# Mutating a minibinder against a bacterial helix-turn-helix protein

The starting design was a 72-residue minibinder, a short strand followed by three helices, set against a mostly helical surface of a bacterial helix-turn-helix transcriptional protein.

Starting design: SKMFEAGKTKFVRLALELTKIIKESDDQELKDGLRDVMDAFNDWRETGDLKYLLLSYRLAKALMKEIKRRAQ

Target: MKAQIIEKNGHPEFAVIPYEDYQHFLELLEDEADARTVAEFHEAYIAGREFLVPDEIVRRELTGESPIKLWREHRGLTQQELANRARISKPYLSQIETGKRQGTVETLAAIARSLEIPLDVLTD

Structure prediction before any mutation:
């Protein structure tokens, strides 16, 4: 990189570089920032600090399906089995899944624990 | 829940924001863009090659930039 140095009182104060070199410089900075961001995620993932939502669940959530139903089916559980684990009735769970009834925070927490997912996955 | 995004990595926060926006949209072009992000991510999971993880992140950034451009 060639630069013209502009001095003030004998000290370098500004550098003039071709605009193309400036654009390249910005691109390199962005590439390094992207690499750092990816490394941050990768490190957290290896350490078990990042919870990953399976690709299939994301796609089905985009179609408007209940998050509880999606994760229940992903875990291979029937409504009865999940209800038993969360210590709630099957009809109550069904109403929560269809949106006819909004579960309490305590109920949603029990469901999340039974599905082995963080509670914030179920709260919106 | 989006309300508990504090403490998550920048990549995950971007992915969660994209999903929230696109979930509420009928724009098929945006949904296709998210699919591309997820496909690259899955390529990383299957191969272990970080170039795919980087690709996934760059696609996610580009998609967010496009969403913001359309909102202007």

The binder's Phe11, Phe41, Trp44 and Leu53 gathered around target Phe41, while its Leu54 and Tyr57 covered target Val38. From helix 2, Leu34 and Met38 lay against the target's Val58 to Leu62 stretch. From helix 3, Arg58 and Lys61 formed salt bridges with an acidic patch of target Glu30, Asp31 and Asp34. All structures and binding outcomes here are computer predictions, not measurements.

## Step 1: Glu5Pro

Glu5Pro, in the binder's strand, was predicted to leave the stability of the complex about the same. Neither residue held a steady contact with the target. Elsewhere, binder Lys8 gained a salt bridge to target Asp120, and binder Asn42 let go of target Asp55. The start remained the working design.

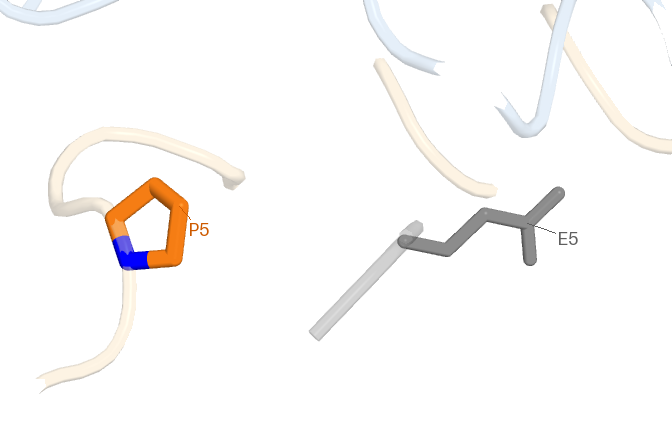
Glu5Pro, with the old binder laid onto the new pose and no target residue near enough to draw; close-ups show old side chains in gray, new ones in orange and target residues in blue. Each close-up shows one of several predicted models, with close polar atoms joined by dashes; some don't hold up in repeat predictions, and the text doesn't count them.

## Step 2: Val12Tyr/Arg45Lys

The pair Val12Tyr/Arg45Lys made little difference to predicted stability and was set aside. In helix 1, the larger tyrosine kept valine's contact with target Glu50 but exchanged target Phe41 for Phe51. In helix 2, Lys45 rested on target Leu52, whereas arginine had grazed Asp55.

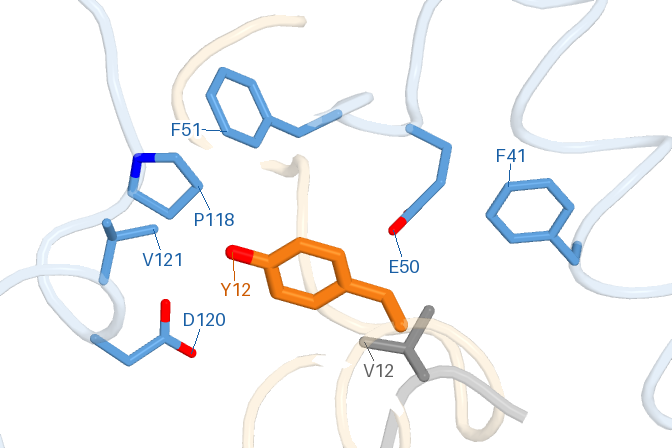
Val12Tyr with target Phe41, Glu50, Phe51, Pro118, Asp120 and Val121.

## Step 3: Lys23Arg

Lys23Arg, in helix 1, was predicted neither to stabilize nor to destabilize the complex, and lysine stayed. Both positively charged side chains lay against target Glu61 and formed a salt bridge with it.

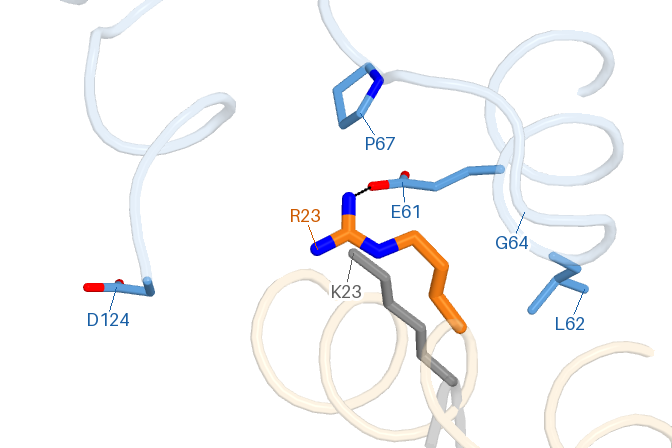
Lys23Arg beside target Glu61, Leu62, Pro67 and Asp124.

## Step 4: Arg45Pro

With Arg45Pro, predicted stability held level, and the mutation was dropped. Arginine had only brushed target Asp55, and proline found no lasting partner. Proline often disrupts helices, but no net cost appeared at this spot in helix 2.

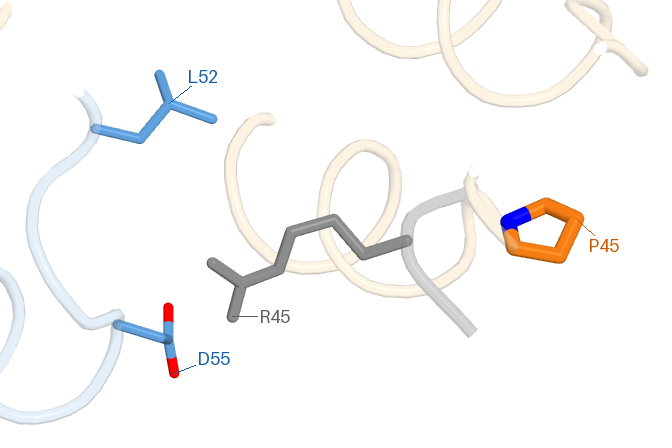
Arg45Pro near target Leu52 and Asp55.

## Step 5: Glu24Lys

Glu24Lys was predicted to stabilize the complex and entered the working design. This helix 1 glutamate had made no steady target contact, and lysine only just reached target Asp124. Reversing a negative charge near an acidic residue plausibly helped, since electrostatic attraction does not require close packing.

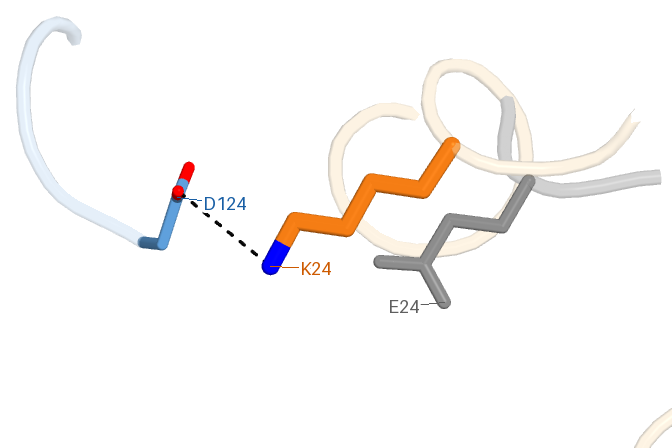
Glu24Lys with target Asp124.

## Step 6: Lys23Arg

Made next to the new Lys24, Lys23Arg left the modelled complex about as stable as before and was not kept. Lysine already formed salt bridges with target Glu61 and Asp124, and arginine reproduced them. Binder Leu16 settled against target Asp120 and Val121 without evident benefit.

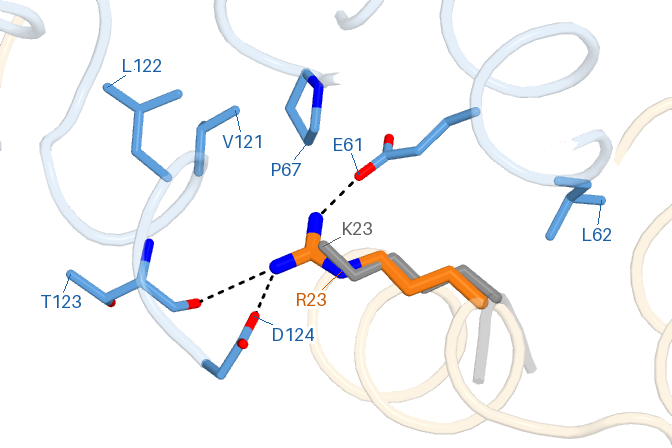
Lys23Arg among target Glu61, Pro67, Val121, Thr123 and Asp124.

## Step 7: Ile22Leu

The prediction for Ile22Leu, in helix 1, was a more stable complex, so it was carried forward. Both isomers only skimmed target Leu62, although binder Phe4 gained a contact with target Glu116. The local contacts do not explain the gain. Leucine's shape may have fitted better within the binder.

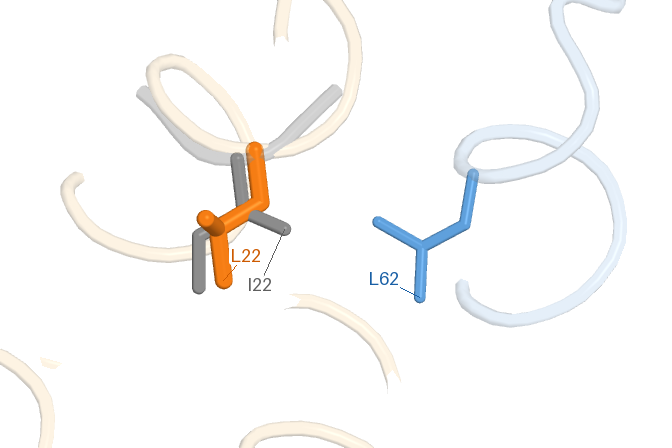
Ile22Leu beside target Leu62.

## Step 8: Leu22Met

Leu22Met was predicted to destabilize the complex greatly, and leucine stayed. Methionine made the same faint contact with target Leu62, but binder Lys20 lost its hydrogen bonds to the backbone of target Asp120 and Thr123, and binder Phe4 left target Glu116. Since three similar hydrophobic residues fared so differently, the exact shape at position 22 may influence how helix 1 sits.

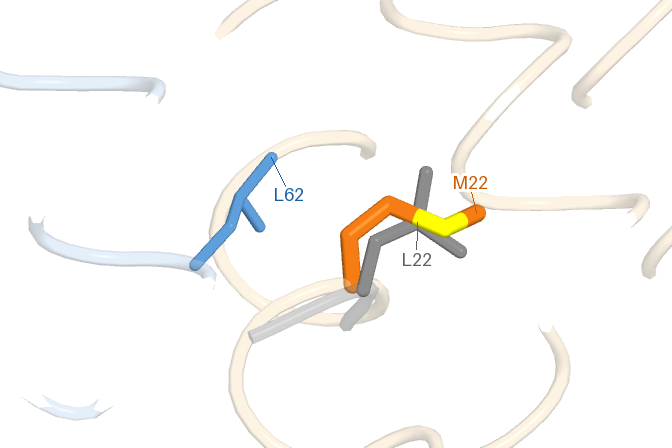
Leu22Met beside target Leu62.

## Step 9: Lys61His

Lys61His, in helix 3, had no clear effect on predicted stability and was not adopted. Histidine, shorter and mostly uncharged, gave up lysine's salt bridges to target Glu30 and Asp34. These seemed dispensable, perhaps because binder Arg58 still served the acidic patch.

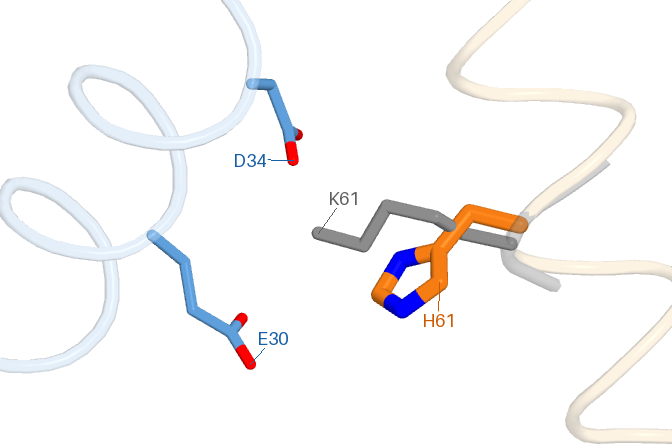
Lys61His with target Glu30 and Asp34.

## Step 10: Val12Ala/Lys20Tyr

Together, Val12Ala/Lys20Tyr in helix 1 were predicted to destabilize the complex and were discarded. Alanine retained valine's contacts with target Phe41 and Glu50. Lys20 had hydrogen-bonded to the backbone of target Asp120 and Thr123 and leaned on Asp124, whereas tyrosine lay on target Val121 and bonded to its backbone. Losing a positive charge at this acidic end of the target is a plausible cause, though neither mutation was tested alone.

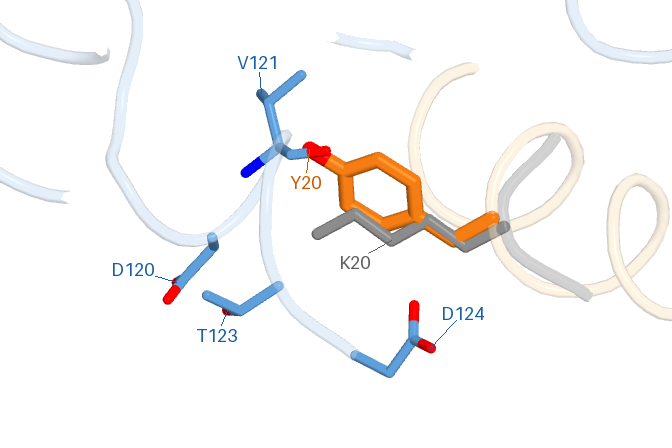
Lys20Tyr with target Asp120, Val121, Thr123 and Asp124.

## Step 11: Leu53Lys/Leu54Lys

For Leu53Lys/Leu54Lys, a large destabilization was predicted, and the working design stood. In helix 3, Leu53 had covered target Val38 and Phe41, and Leu54 had covered target Asp34 and Val38. The variant could not be placed reliably, so its contacts are unknown. Burying charges against this largely hydrophobic surface was probably costly.

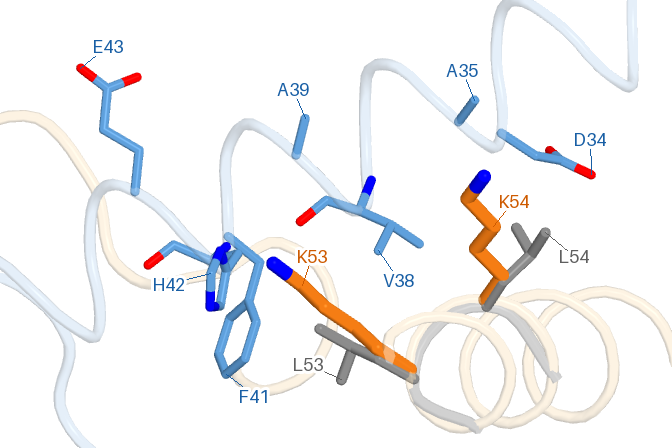
Leu53Lys/Leu54Lys laid onto the earlier design's pose, with target Asp34, Val38, Phe41 and His42.

## Step 12: Lys23Arg

On the design carrying Leu22 and Lys24, Lys23Arg was predicted to stabilize the complex and was kept. Lysine had touched target Glu61 and formed a salt bridge with it. Arginine lay across both Glu61 and Pro67, though without the bridge in this model. Binder Lys31 and Arg35 also reached target Leu62, and binder Lys20 met target Thr123. The same mutation had been neutral in steps 3 and 6, so its benefit may have depended on Leu22.

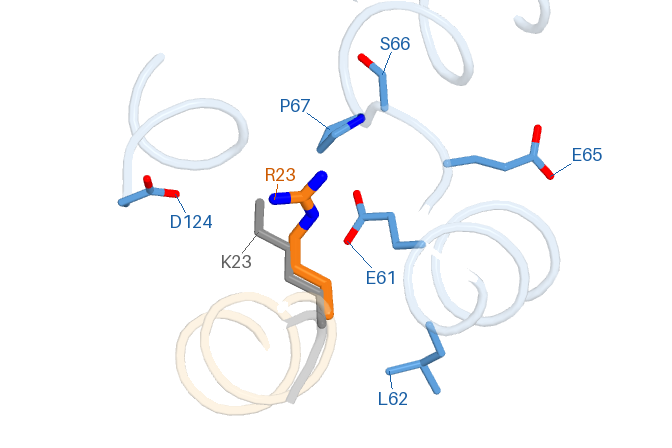
Lys23Arg among target Glu61, Leu62, Pro67 and Asp124.

## Step 13: Glu5Pro/Val12Gly

Glu5Pro/Val12Gly stabilized the complex in the prediction, and both joined the working design. Unlike the glutamate, Pro5 rested on target Phe41 and Glu50, which Val12 had covered and Gly12 now scarcely reached. The strand shifted too: binder Phe4 left target Glu116 and Ile117, binder Met3 met target Leu52, and binder Lys2 paired backbone to backbone with target Asp55.

Glu5Pro alone had been neutral on the starting design, so removing valine may have made room for the proline ring. Val12Gly was not tested separately.

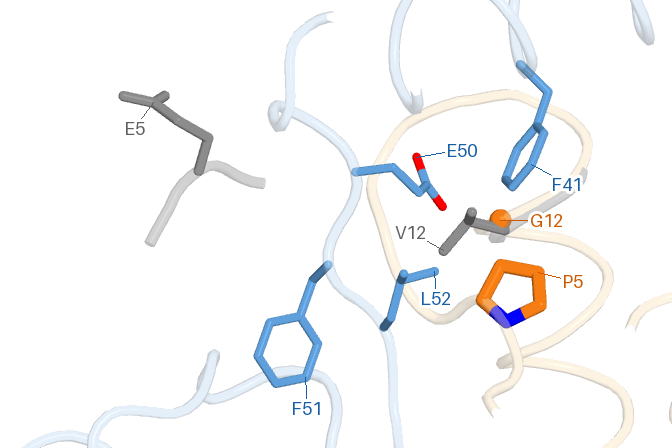
Glu5Pro/Val12Gly with target Phe41, Glu50, Phe51 and Leu52.

## Step 14: Tyr57Leu

Predicted stability hardly moved with Tyr57Leu, and tyrosine was retained. Leucine preserved this helix 3 position's contacts with target Asp34 and Thr37 but lost Val38, suggesting that a smaller hydrophobic side chain was enough.

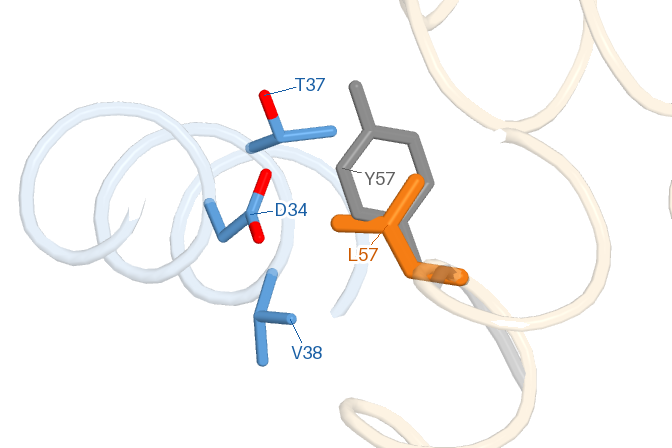
Tyr57Leu against target Asp34, Thr37 and Val38.

## Step 15: Thr9Ser

Thr9Ser, in the loop before helix 1, was predicted to be neutral and was left out. Serine no longer touched target Glu40 or lay against Glu50, but it stayed on target Phe41 and kept the backbone and side-chain hydrogen bonds to Glu50. Threonine's extra methyl group apparently added little.

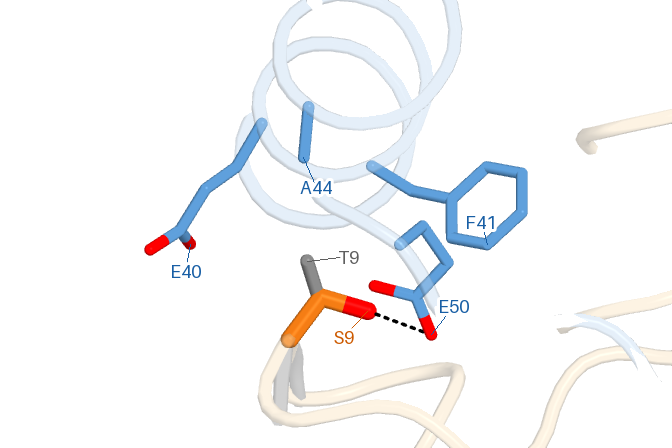
Thr9Ser with target Glu40, Phe41, Ala44 and Glu50.

## Step 16: Pro5Phe/Gly12Tyr

Pro5Phe/Gly12Tyr was predicted to destabilize the complex severely and was rejected. Where proline had sat against target Phe41 and Glu50, phenylalanine only brushed them and their neighbours. Tyr12 traded glycine's faint contact with that patch for a hydrogen bond to target Asp120, and binder Gly7 lost its backbone pairing with target Phe51. Tyr12 had been tolerated in step 2, so the trouble may have been two bulky rings crowding the repositioned strand.

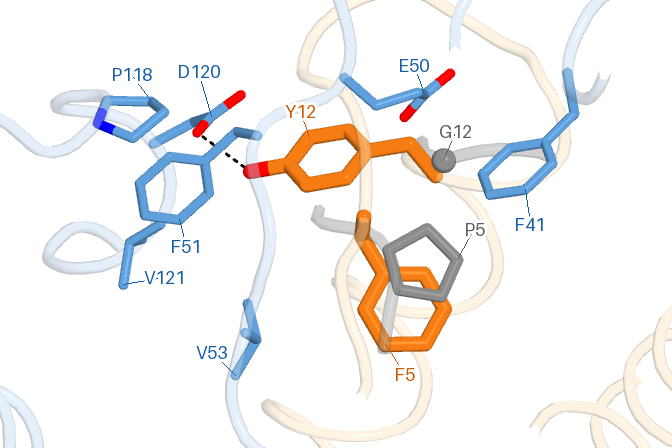
Pro5Phe/Gly12Tyr with target Phe41, Glu50, Phe51, Val53 and Asp120.

## Step 17: Arg23Gln/Tyr57Glu

With Arg23Gln/Tyr57Glu, the modelled complex was far less stable, and neither mutation was kept. In the working design, Arg23 by now formed salt bridges with target Glu61 and Asp124 and hydrogen bonds to the backbone of Val121 and Thr123. Neutral glutamine gave these up and met target Arg59 instead. Glu57 kept tyrosine's contacts but placed a negative charge beside target Asp34. Both lost attraction and new repulsion could have contributed, and their shares cannot be separated.

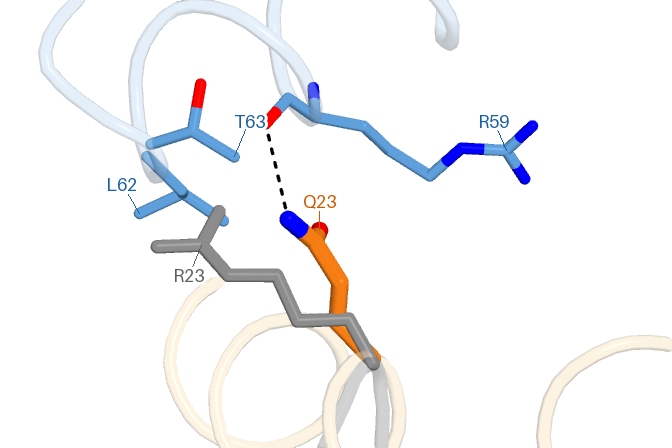
Arg23Gln, with the old binder laid onto the new pose, near target Arg59, Leu62 and Thr63.

## Step 18: Asp39Glu

Asp39Glu, in helix 2, left predicted stability essentially unchanged and was not taken up. The longer glutamate lost aspartate's salt bridge to target Arg59 and found no steady replacement, which suggests that the bridge contributed little.

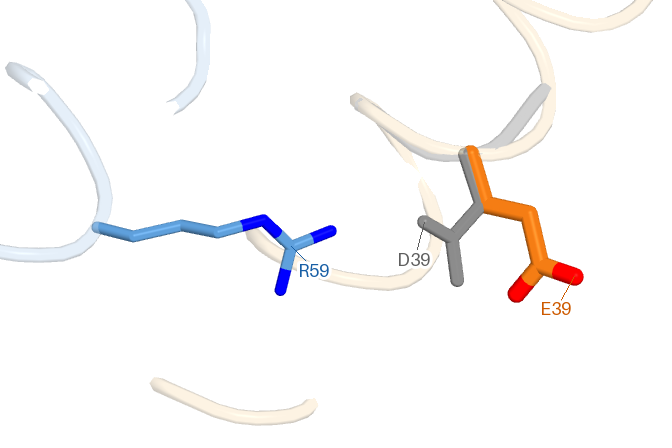
Asp39Glu with target Arg59.

## The resulting design

The best design was the one reached in step 13, carrying Glu5Pro/Val12Gly/Ile22Leu/Lys23Arg/Glu24Lys. It was predicted to form a far more stable complex than the start, and its interface was modelled with confidence.

Final design: SKMFPAGKTKFGRLALELTKILRKSDDQELKDGLRDVMDAFNDWRETGDLKYLLLSYRLAKALMKEIKRRAQ

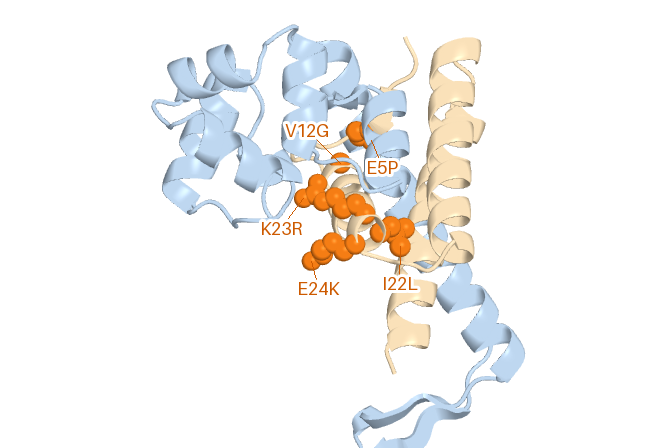
The whole final complex, with the target in pale blue, the binder in pale orange and side chains that differ from the start as orange spheres.

## What this target wants from a binder

The predictions favor hydrophobic cover over target Val38 and Phe41, supplied by binder Phe11, Phe41, Trp44, Leu53 and Leu54. Alongside it, they favor an N-terminal binder segment that pairs with the backbone of target Phe51, Val53 and Asp55, as seen with binder Pro5 and Gly12 together. Binder position 9 can use either threonine or serine to bond with target Glu50, and position 57 accepts tyrosine or leucine.

Facing target Glu61, Asp120 and Asp124, the predictions favor a positively charged helix 1 bearing Lys20, Arg23 and Lys24, with leucine at position 22. The salt bridges from binder positions 39 and 61 each appear optional.

They disfavor methionine at binder position 22 and several combinations tested only as pairs: lysines at 53 and 54, aromatic rings at both 5 and 12, Ala12 with Tyr20, and Gln23 with an acidic Glu57 next to target Asp34.